# Walking a Nanobody Across a DUF1579 Surface

The target is a DUF1579 domain-containing protein from Hyphomonadaceae, a family of bacteria. The binder is a nanobody, a single antibody domain that makes most of its contacts through three loops, CDR1 to CDR3. Every structure and every verdict below comes from computation; none has been tested in the laboratory.

Target sequence: MRALLLALAILLTPVAANAQTPPDTAAQHAAMERLTPLVGRWEGIAAVQVPHAITVYQTEDVTTALEGAVMLVRGAGFGTAEHTGDPVFDALAVISYDDQRRMYEFRAYAMGRATTATGEFLGDGQFRWSINPGGPVRIRYTITFTNDTWNEVGEMSSDGGTTWRQTIDLNLHRAP

Starting nanobody: EVQLVESGGGLVQAGGSLRLSCVASGITFNSFILAWYRQPPGNERDWVATILPFFTFYADSVKGRFTVSRDNAKNTLYLQMNSLEPEDTATYYCWDSDNDIWGQGTLVTVSS

This is the structural model for those sequences.
Amino acid sequence: MRALLLALAILLTPVAANAQTPPDTAAQHAAMERLTPLVGRWEGIAAVQVPHAITVYQTEDVTTALEGAVMLVRGAGFGTAEHTGDPVFDALAVISYDDQRRMYEFRAYAMGRATTATGEFLGDGQFRWSINPGGPVRIRYTITFTNDTWNEVGEMSSDGGTTWRQTIDLNLHRAP
Amino acid sequence: EVQLVESGGGLVQAGGSLRLSCVASGITFNSFILAWYRQPPGNERDWVATILPFFTFYADSVKGRFTVSRDNAKNTLYLQMNSLEPEDTATYYCWDSDNDIWGQGTLVTVSS
Repeated sequence: MRALLLALAILLTPVAANAQTPPDTAAQHAAMERLTPLVGRWEGIAAVQVPHAITVYQTEDVTTALEGAVMLVRGAGFGTAEHTGDPVFDALAVISYDDQRRMYEFRAYAMGRATTATGEFLGDGQFRWSINPGGPVRIRYTITFTNDTWNEVGEMSSDGGTTWRQTIDLNLHRAP
Repeated sequence: EVQLVESGGGLVQAGGSLRLSCVASGITFNSFILAWYRQPPGNERDWVATILPFFTFYADSVKGRFTVSRDNAKNTLYLQMNSLEPEDTATYYCWDSDNDIWGQGTLVTVSS
């Protein structure tokens, strides 16, 4: 009986061969907390330049889940200021922090398609996220935010990031 | 098992046209970003074209001659190649960005 209990206690101790680096959940929550000024409902106007100049009346609905470990961003764009009719753009992003890569990760869904993007802070209240289109093409979006304002500028490059052209200028304020 | 299969390559005279196809199996082609690359004989793989929702991008060498498109119902990416030149001779590959997978390639030979 005593020898069996000692053998069982040895089997229950963690062994390095079974260990994985545990997630740093404190780092995850601290990183996600930096995005909390974006939580809430937003509305405003996007000036879209590509493929043609158009105005989009956009809403953003930002919530958190899993005690702040995950952020959900629902964006919708409308042809009218009243947000009537079917949206011309309807998307969901799920945002988390990868503590090993030390980057934010976005899983975005729109129009029956999905992609994964990454993001990082450039400074206080300035966040950039990007996707990799391949070749010399670069696409990035820079969010400049306060508690009450959200500006987002989209840009693309066809020359590896040497020159950039603006694709979107989004200006949001808190919805009533 | 996810696979991308290119087809439509072959021998063509300069000034001619070809349409390449890339068919996905084992997945639905639901990535935002799909692309064509090419590898000329004895050279590195070069970017050709990329398609996103609402946007397309082309290498300067093919702009105006090549058109990328997709058909979600057929799970297929296309490359229409017009006004072909001998410099377009290469093995052409499709790339699915979300799954980070490549097809096996289809050879295009443009004779002068």

Residues are numbered by position along each chain, not by an antibody scheme.

The site on the target combines strands and loops. Its strands offer Arg107, Arg113, Ala114, Thr115, Thr116, Ile131, Ile139 and Met156. Its loops add Val50, Pro51 and the stretch from Asn132 to Val137, rich in proline and glycine. The surface is therefore partly greasy, partly polar, and positively charged at the arginines.

In the starting model, the nanobody's CDR1 ran beside Ala114, with Phe32 against the strand. CDR2 laid Thr50, Leu52, Pro53, Phe54, Phe55 and Phe57 over the greasy parts, and CDR3 paired Asp98 with the target's Arg107. This design was the first reference.

## Trial 1: L52Y and F54E

Together, these CDR2 swaps were predicted to be deleterious, and the reference stayed as it was. Leu52 had rested on the target's Ile139, and Phe54 on its Met111. The model found no dependable placement for the variant, so its new contacts are unknown. One plausible reason is that Glu54 put a charge where an aromatic ring had met a greasy methionine.

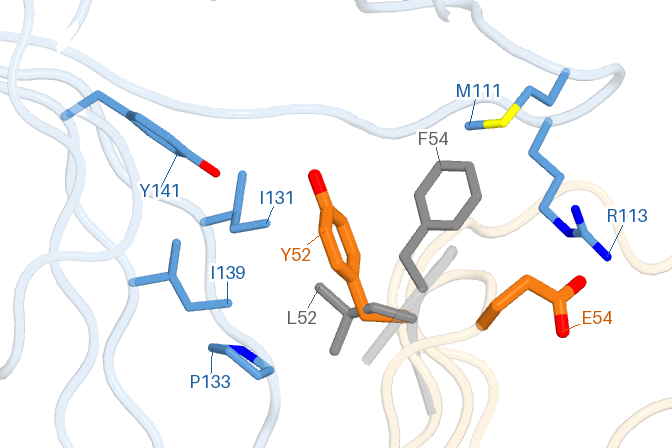
Binder swaps L52Y and F54E, laid onto the earlier pose, near target residues Met111, Pro133 and Ile139; old side chains are gray, new ones orange and target residues blue. Each close-up shows one of several predicted models, with close polar atoms joined by dashes; a bond that most other predictions lack is treated as absent in the text.

## Trial 2: S31V and P53W

This pair was less likely to bind, by the model, and was not kept. Ser31, in CDR1, had made only slight contact with the target's Arg113 and Ala114, while Pro53, in CDR2, had touched Met111. Again the variant had no reliable pose. Tryptophan is much bulkier than proline, so position 53 may have lacked room for it.

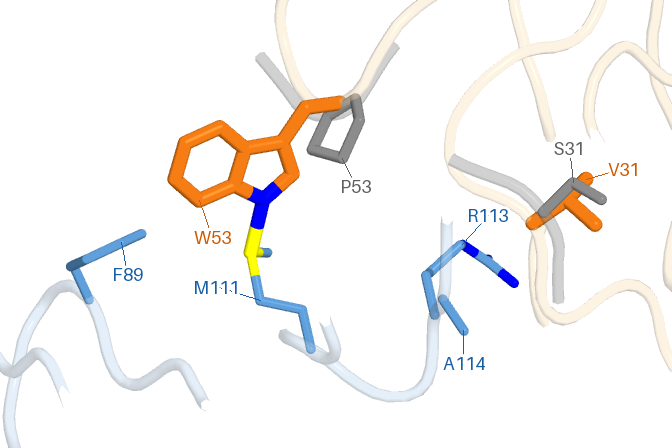
Binder swaps S31V and P53W near target residues Phe89, Met111, Arg113 and Ala114.

## Trial 3: T50V and P53R

The model judged this CDR2 pair deleterious, leaving the reference unchanged. Thr50 had hydrogen-bonded to the backbone of the target's Pro133 as well as resting against it; Pro53 had again met Met111. The variant could not be placed with certainty. Valine resembles threonine in size but has no hydroxyl, so the loss of that hydrogen bond probably contributed.

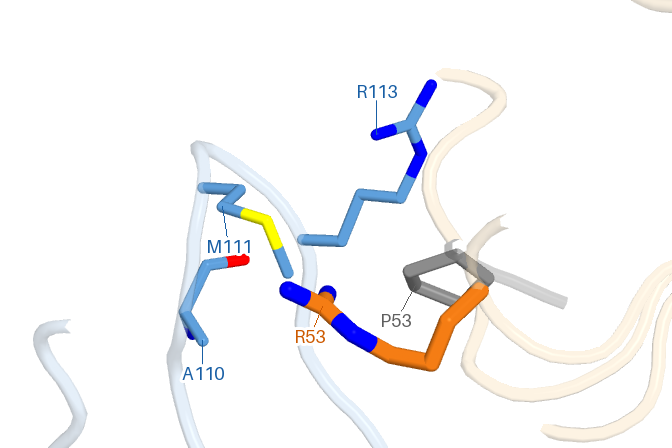
Binder swap P53R, laid onto the earlier pose, near target residues Ala110, Met111 and Arg113.

## Trial 4: F55V and F57S

With these two swaps in CDR2, the nanobody was predicted to be a poorer binder, and both were dropped. Phe55 had covered the target's Val50 and Met156, and Phe57 had covered Val137 and Met156. No trustworthy pose emerged for the variant. Both replacements are smaller, and serine is also polar, so the likely cost was greasy contact surface.

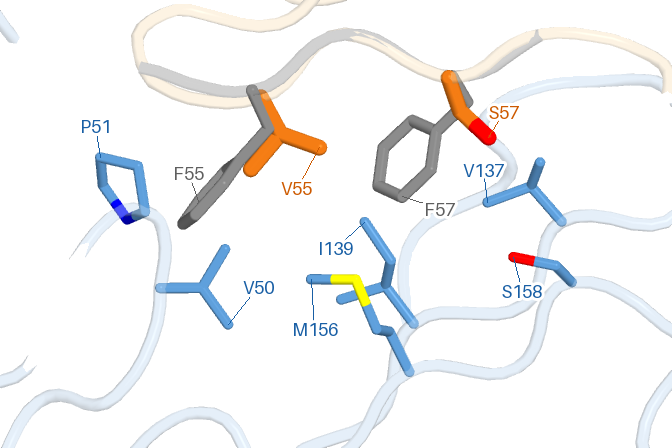
Binder swaps F55V and F57S, laid onto the earlier pose, near target residues Val50, Val137 and Met156.

## Trial 5: F32W and S97K

This CDR1 and CDR3 pair was predicted to be strongly beneficial, and both swaps were carried forward into a new reference. Trp32 kept Phe32's contacts with Ala110, Arg113, Ala114 and Thr115, and its backbone hydrogen bond with Ala114. Ser97 had only grazed the target's Asn132, whereas Lys97 hydrogen-bonded to Thr116, at both side chain and backbone. Lysine's longer, polar side chain may explain the new bonds, though the trial cannot divide the gain between the swaps.

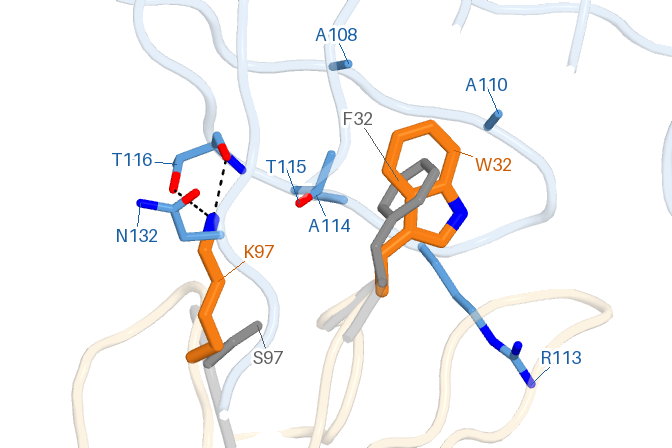
Binder swaps F32W and S97K near target residues Ala114, Thr115, Thr116 and Asn132.

## Trial 6: W32L and D98N

Measured against the new reference, this pair was far less likely to bind, by the model, so Trp32 and Asp98 stayed. Leu32 kept all the modelled contacts of Trp32. In CDR3, Asp98 had hydrogen-bonded to the target's Thr115 and to the backbone of Thr116; Asn98 kept contact with Thr115 and touched Ala114, but made neither bond. Asparagine also lacks aspartate's negative charge, a plausible handicap near Arg107, although leucine's share of the blame remains open.

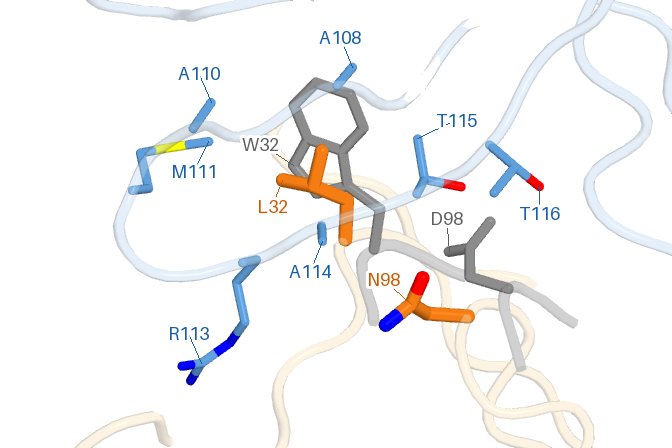
Binder swaps W32L and D98N near target residues Arg113, Ala114, Thr115 and Thr116.

## Trial 7: I33A and N99I

The model called this pair neutral, and the reference was retained. In CDR1, Ala33 still met the target's Pro133, as Ile33 had. In CDR3, Asn99 had made only a glancing contact with Arg107, and Ile99 made none that lasted. Little was lost directly at either position, which fits the flat result.

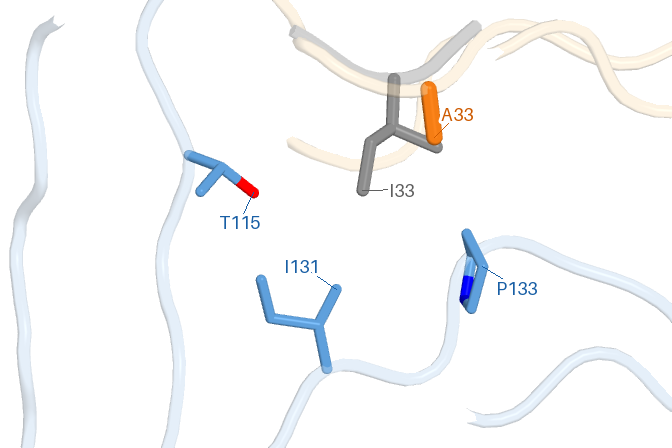
Binder swap I33A near target residues Thr115, Ile131 and Pro133.

## Trial 8: I33R and F55D

These swaps were predicted to be severely deleterious together, and neither was adopted. Arg33 exchanged Ile33's contact with Pro133 for a hydrogen bond to the backbone of the target's Asn132. Asp55, in CDR2, lost Phe55's contact with Met156 and kept only a faint one with Val50. Elsewhere, Tyr37 lost its hydrogen bond to Gly135, and Lys97 its bond to the backbone of Thr116. A charged aspartate is a poor match for the greasy valine and methionine, which may account for part of the drop.

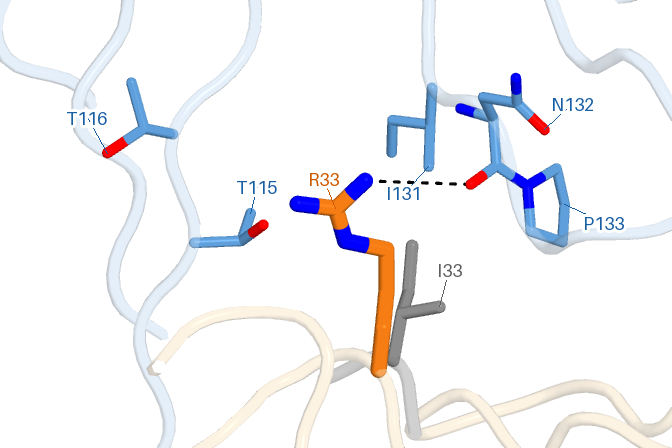
Binder swap I33R near target residues Ile131, Asn132 and Pro133.

## Trial 9: I33G and L34M

This CDR1 pair was predicted to be beneficial, and both swaps joined the reference. Gly33 gave up the contact with Pro133, while position 34 had no steady target contact before or after. The gains lay next door: the backbone of Ser31 hydrogen-bonded to the target's Arg113, and Trp32 moved from Ala110 and Ala114 onto Ile131 and Ile139, keeping its backbone bond with Ala114. Glycine's small size may have freed Trp32 to shift, but the effect of L34M was not separated.

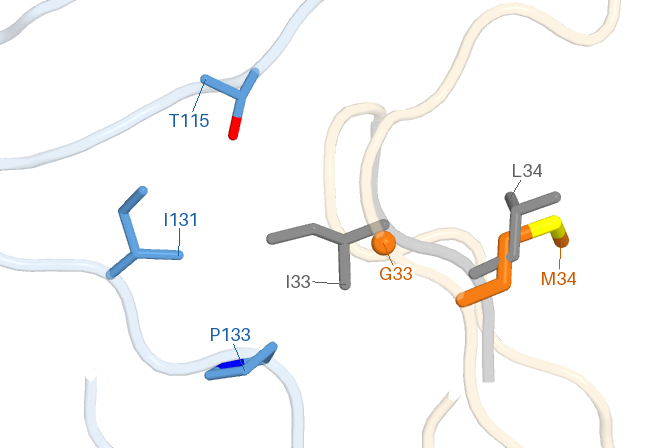
Binder swaps I33G and L34M near target residues Thr115, Ile131 and Pro133.

## Trial 10: F29L and L52Y

Compared with the updated reference, this pair was much less likely to bind, by the model, and was set aside. Leu29, in CDR1, touched the target's Arg113 as lightly as Phe29 had. In CDR2, Tyr52 held Leu52's contact with Pro133 and added Ile131 and Ile139. Yet Trp32 lost Ile139 and returned to Ala110 and Ala114, and Ser31 lost its bond to Arg113. The larger Tyr52 may have crowded Trp32, so that its own extra contacts came at a neighbor's expense.

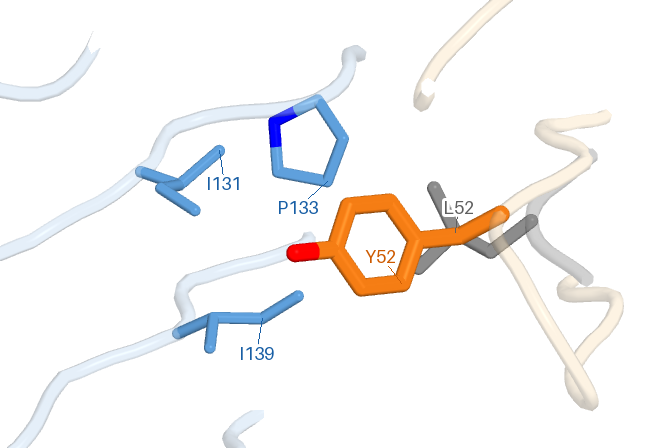
Binder swap L52Y near target residues Ile131, Pro133 and Ile139.

## Trial 11: L52Y and P53L

Another CDR2 pair, this one was predicted to be deleterious, and the reference did not change. Tyr52 again reached Ile131, Pro133 and Ile139 on the target, and Leu53 gained Met111 where Pro53 had only skimmed Arg113. Meanwhile, Trp32 left both isoleucines, and Phe54 lost Pro51. Crowding by Tyr52 is again a reasonable inference, with P53L's part unresolved.

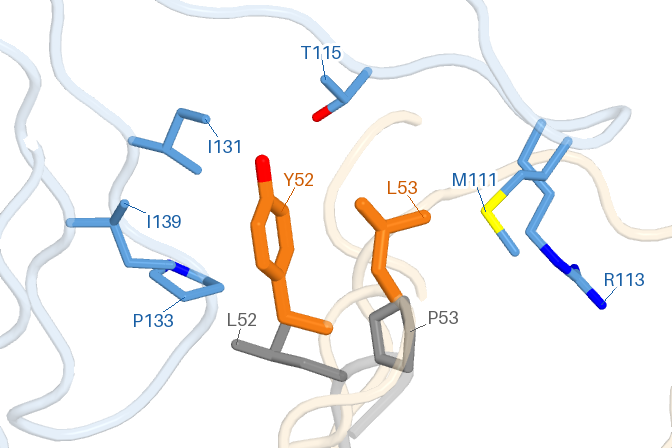
Binder swaps L52Y and P53L near target residues Met111, Ile131, Pro133 and Ile139.

## Trial 12: F57L and D98E

The model rated this pair strongly deleterious, so Phe57 and Asp98 remained. In CDR2, Leu57 kept the target's Val137 and Met156 but lost Ser158. In CDR3, Glu98 formed a salt bridge with Arg107 and held Thr115, but lost Asp98's hydrogen bond to the backbone of Thr116 and its own backbone's bond to Arg107. Bonds made by Asn30 and Thr50 disappeared too. Glutamate has the same charge as aspartate but is longer, so reach, rather than charge, may have been the problem at position 98.

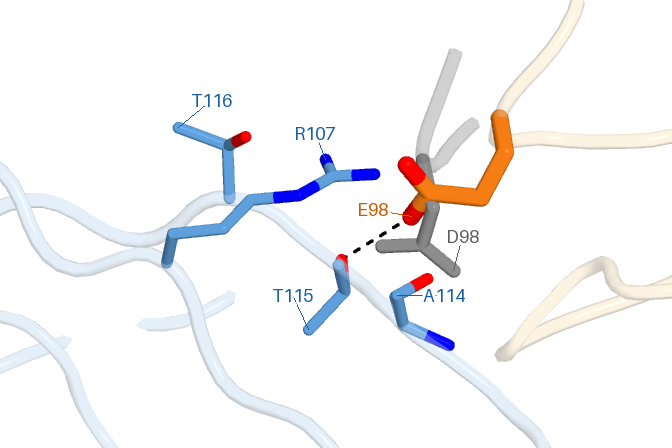
Binder swap D98E near target residues Arg107, Ala114, Thr115 and Thr116.

## Trial 13: F29H and F54Y

This pair was predicted to be neutral, and the reference was left alone. His29, in CDR1, brushed the target's Arg113 much as Phe29 had, and Tyr54, in CDR2, preserved Phe54's contact with Pro51. Framework residue Asn72 also gained a hydrogen bond to Arg113, without a clear predicted benefit. Tyrosine keeps the aromatic ring, which probably explains why position 54 tolerated it.

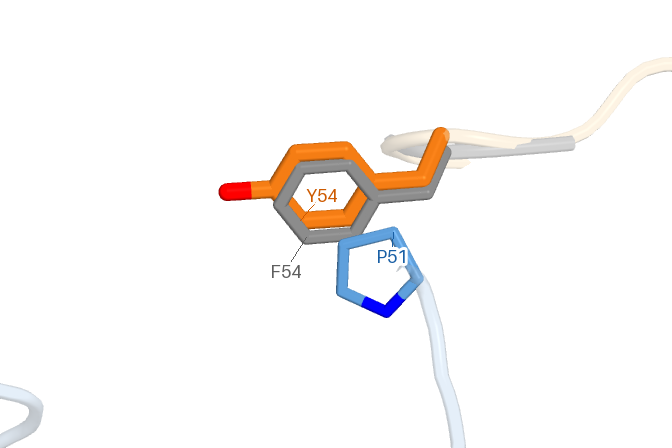
Binder swap F54Y near target residue Pro51.

## Trial 14: L52T and F57Y

By the model, these CDR2 swaps made binding far less likely, and they were rejected. Thr52 kept only a trace of Leu52's contact with the target's Pro133. Tyr57 held Val137 and Ser158 but lost Met156, and Ser31's bond to Arg113 vanished. Threonine is smaller and more polar than leucine, so weaker greasy contact is a likely factor.

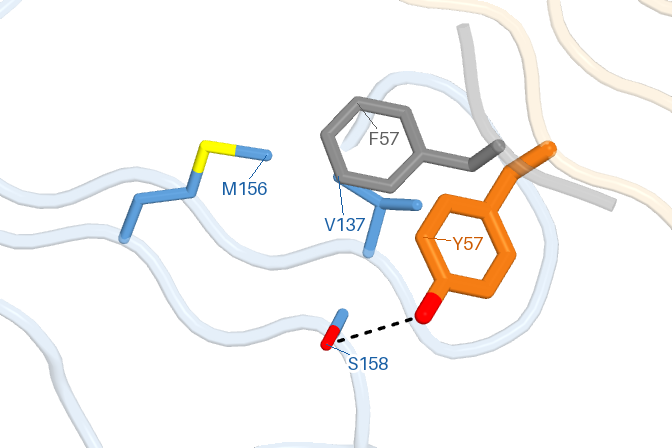
Binder swap F57Y near target residues Val137, Met156 and Ser158.

## Trial 15: L52F and K97R

This combination was predicted to be strongly deleterious, and Leu52 and Lys97 were kept. In CDR2, Phe52 added the target's Ile131 to Pro133, but Trp32 lost Ile131 and Ile139. In CDR3, Arg97 kept hydrogen bonds to Thr115 and the backbone of Thr116 and gained one to the backbone of Asn132, while losing the Thr116 side chain and Ile131. Arginine and lysine are both positively charged, so charge alone cannot explain the result; a bulky Phe52 crowding Trp32 is one possibility.

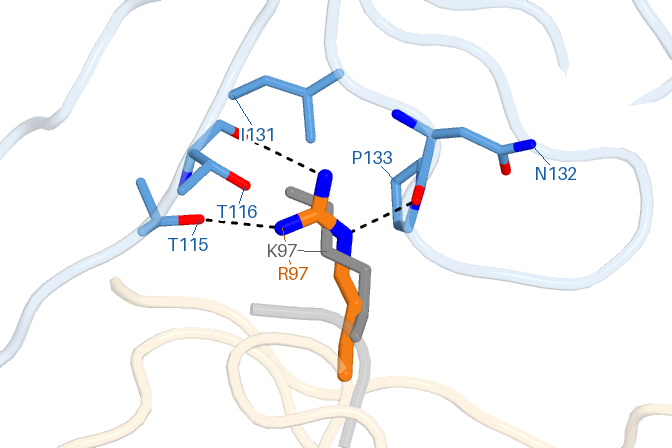
Binder swap K97R near target residues Thr115, Thr116, Asn132 and Pro133.

## The design that remained

The best design carried F32W, I33G, L34M and S97K, and was predicted to be a far better binder than the starting nanobody.

Final nanobody: EVQLVESGGGLVQAGGSLRLSCVASGITFNSWGMAWYRQPPGNERDWVATILPFFTFYADSVKGRFTVSRDNAKNTLYLQMNSLEPEDTATYYCWDKDNDIWGQGTLVTVSS

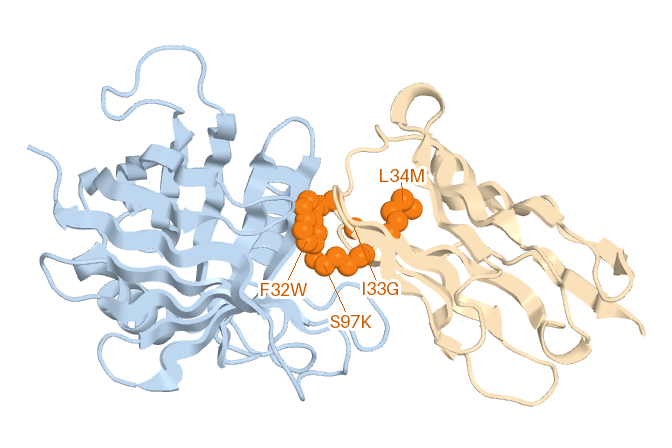
The whole final complex, with the target pale blue, the binder pale orange and the side chains that differ from the start shown as orange spheres.

## What this target wants from a binder

The predictions favor a CDR1 that lies close to the strand at Ala114 and Arg113, with tryptophan at position 32 reaching Ile131 and Ile139. Position 33 seems to want a small residue: alanine was tolerated and glycine accompanied a gain, while arginine appeared in a losing pair.

In CDR2, the predictions favor leucine at 52, since larger aromatics and smaller threonine all came with losses. They also favor threonine at 50 for its bond to Pro133, proline at 53, an aromatic at 54, and phenylalanine at 55 and 57 against the greasy patch around Val50, Val137 and Met156. Small, polar or charged replacements there are best avoided.

In CDR3, lysine at 97 and aspartate at 98 serve the polar edge at Thr115, Thr116 and Arg107; even close relatives, arginine and glutamate, came with losses. Most of these swaps were tested in pairs, so each preference is a lead, not a proven rule. The broader lesson is that added contacts can mislead: Tyr52 gained several, yet every design carrying it was predicted to be worse.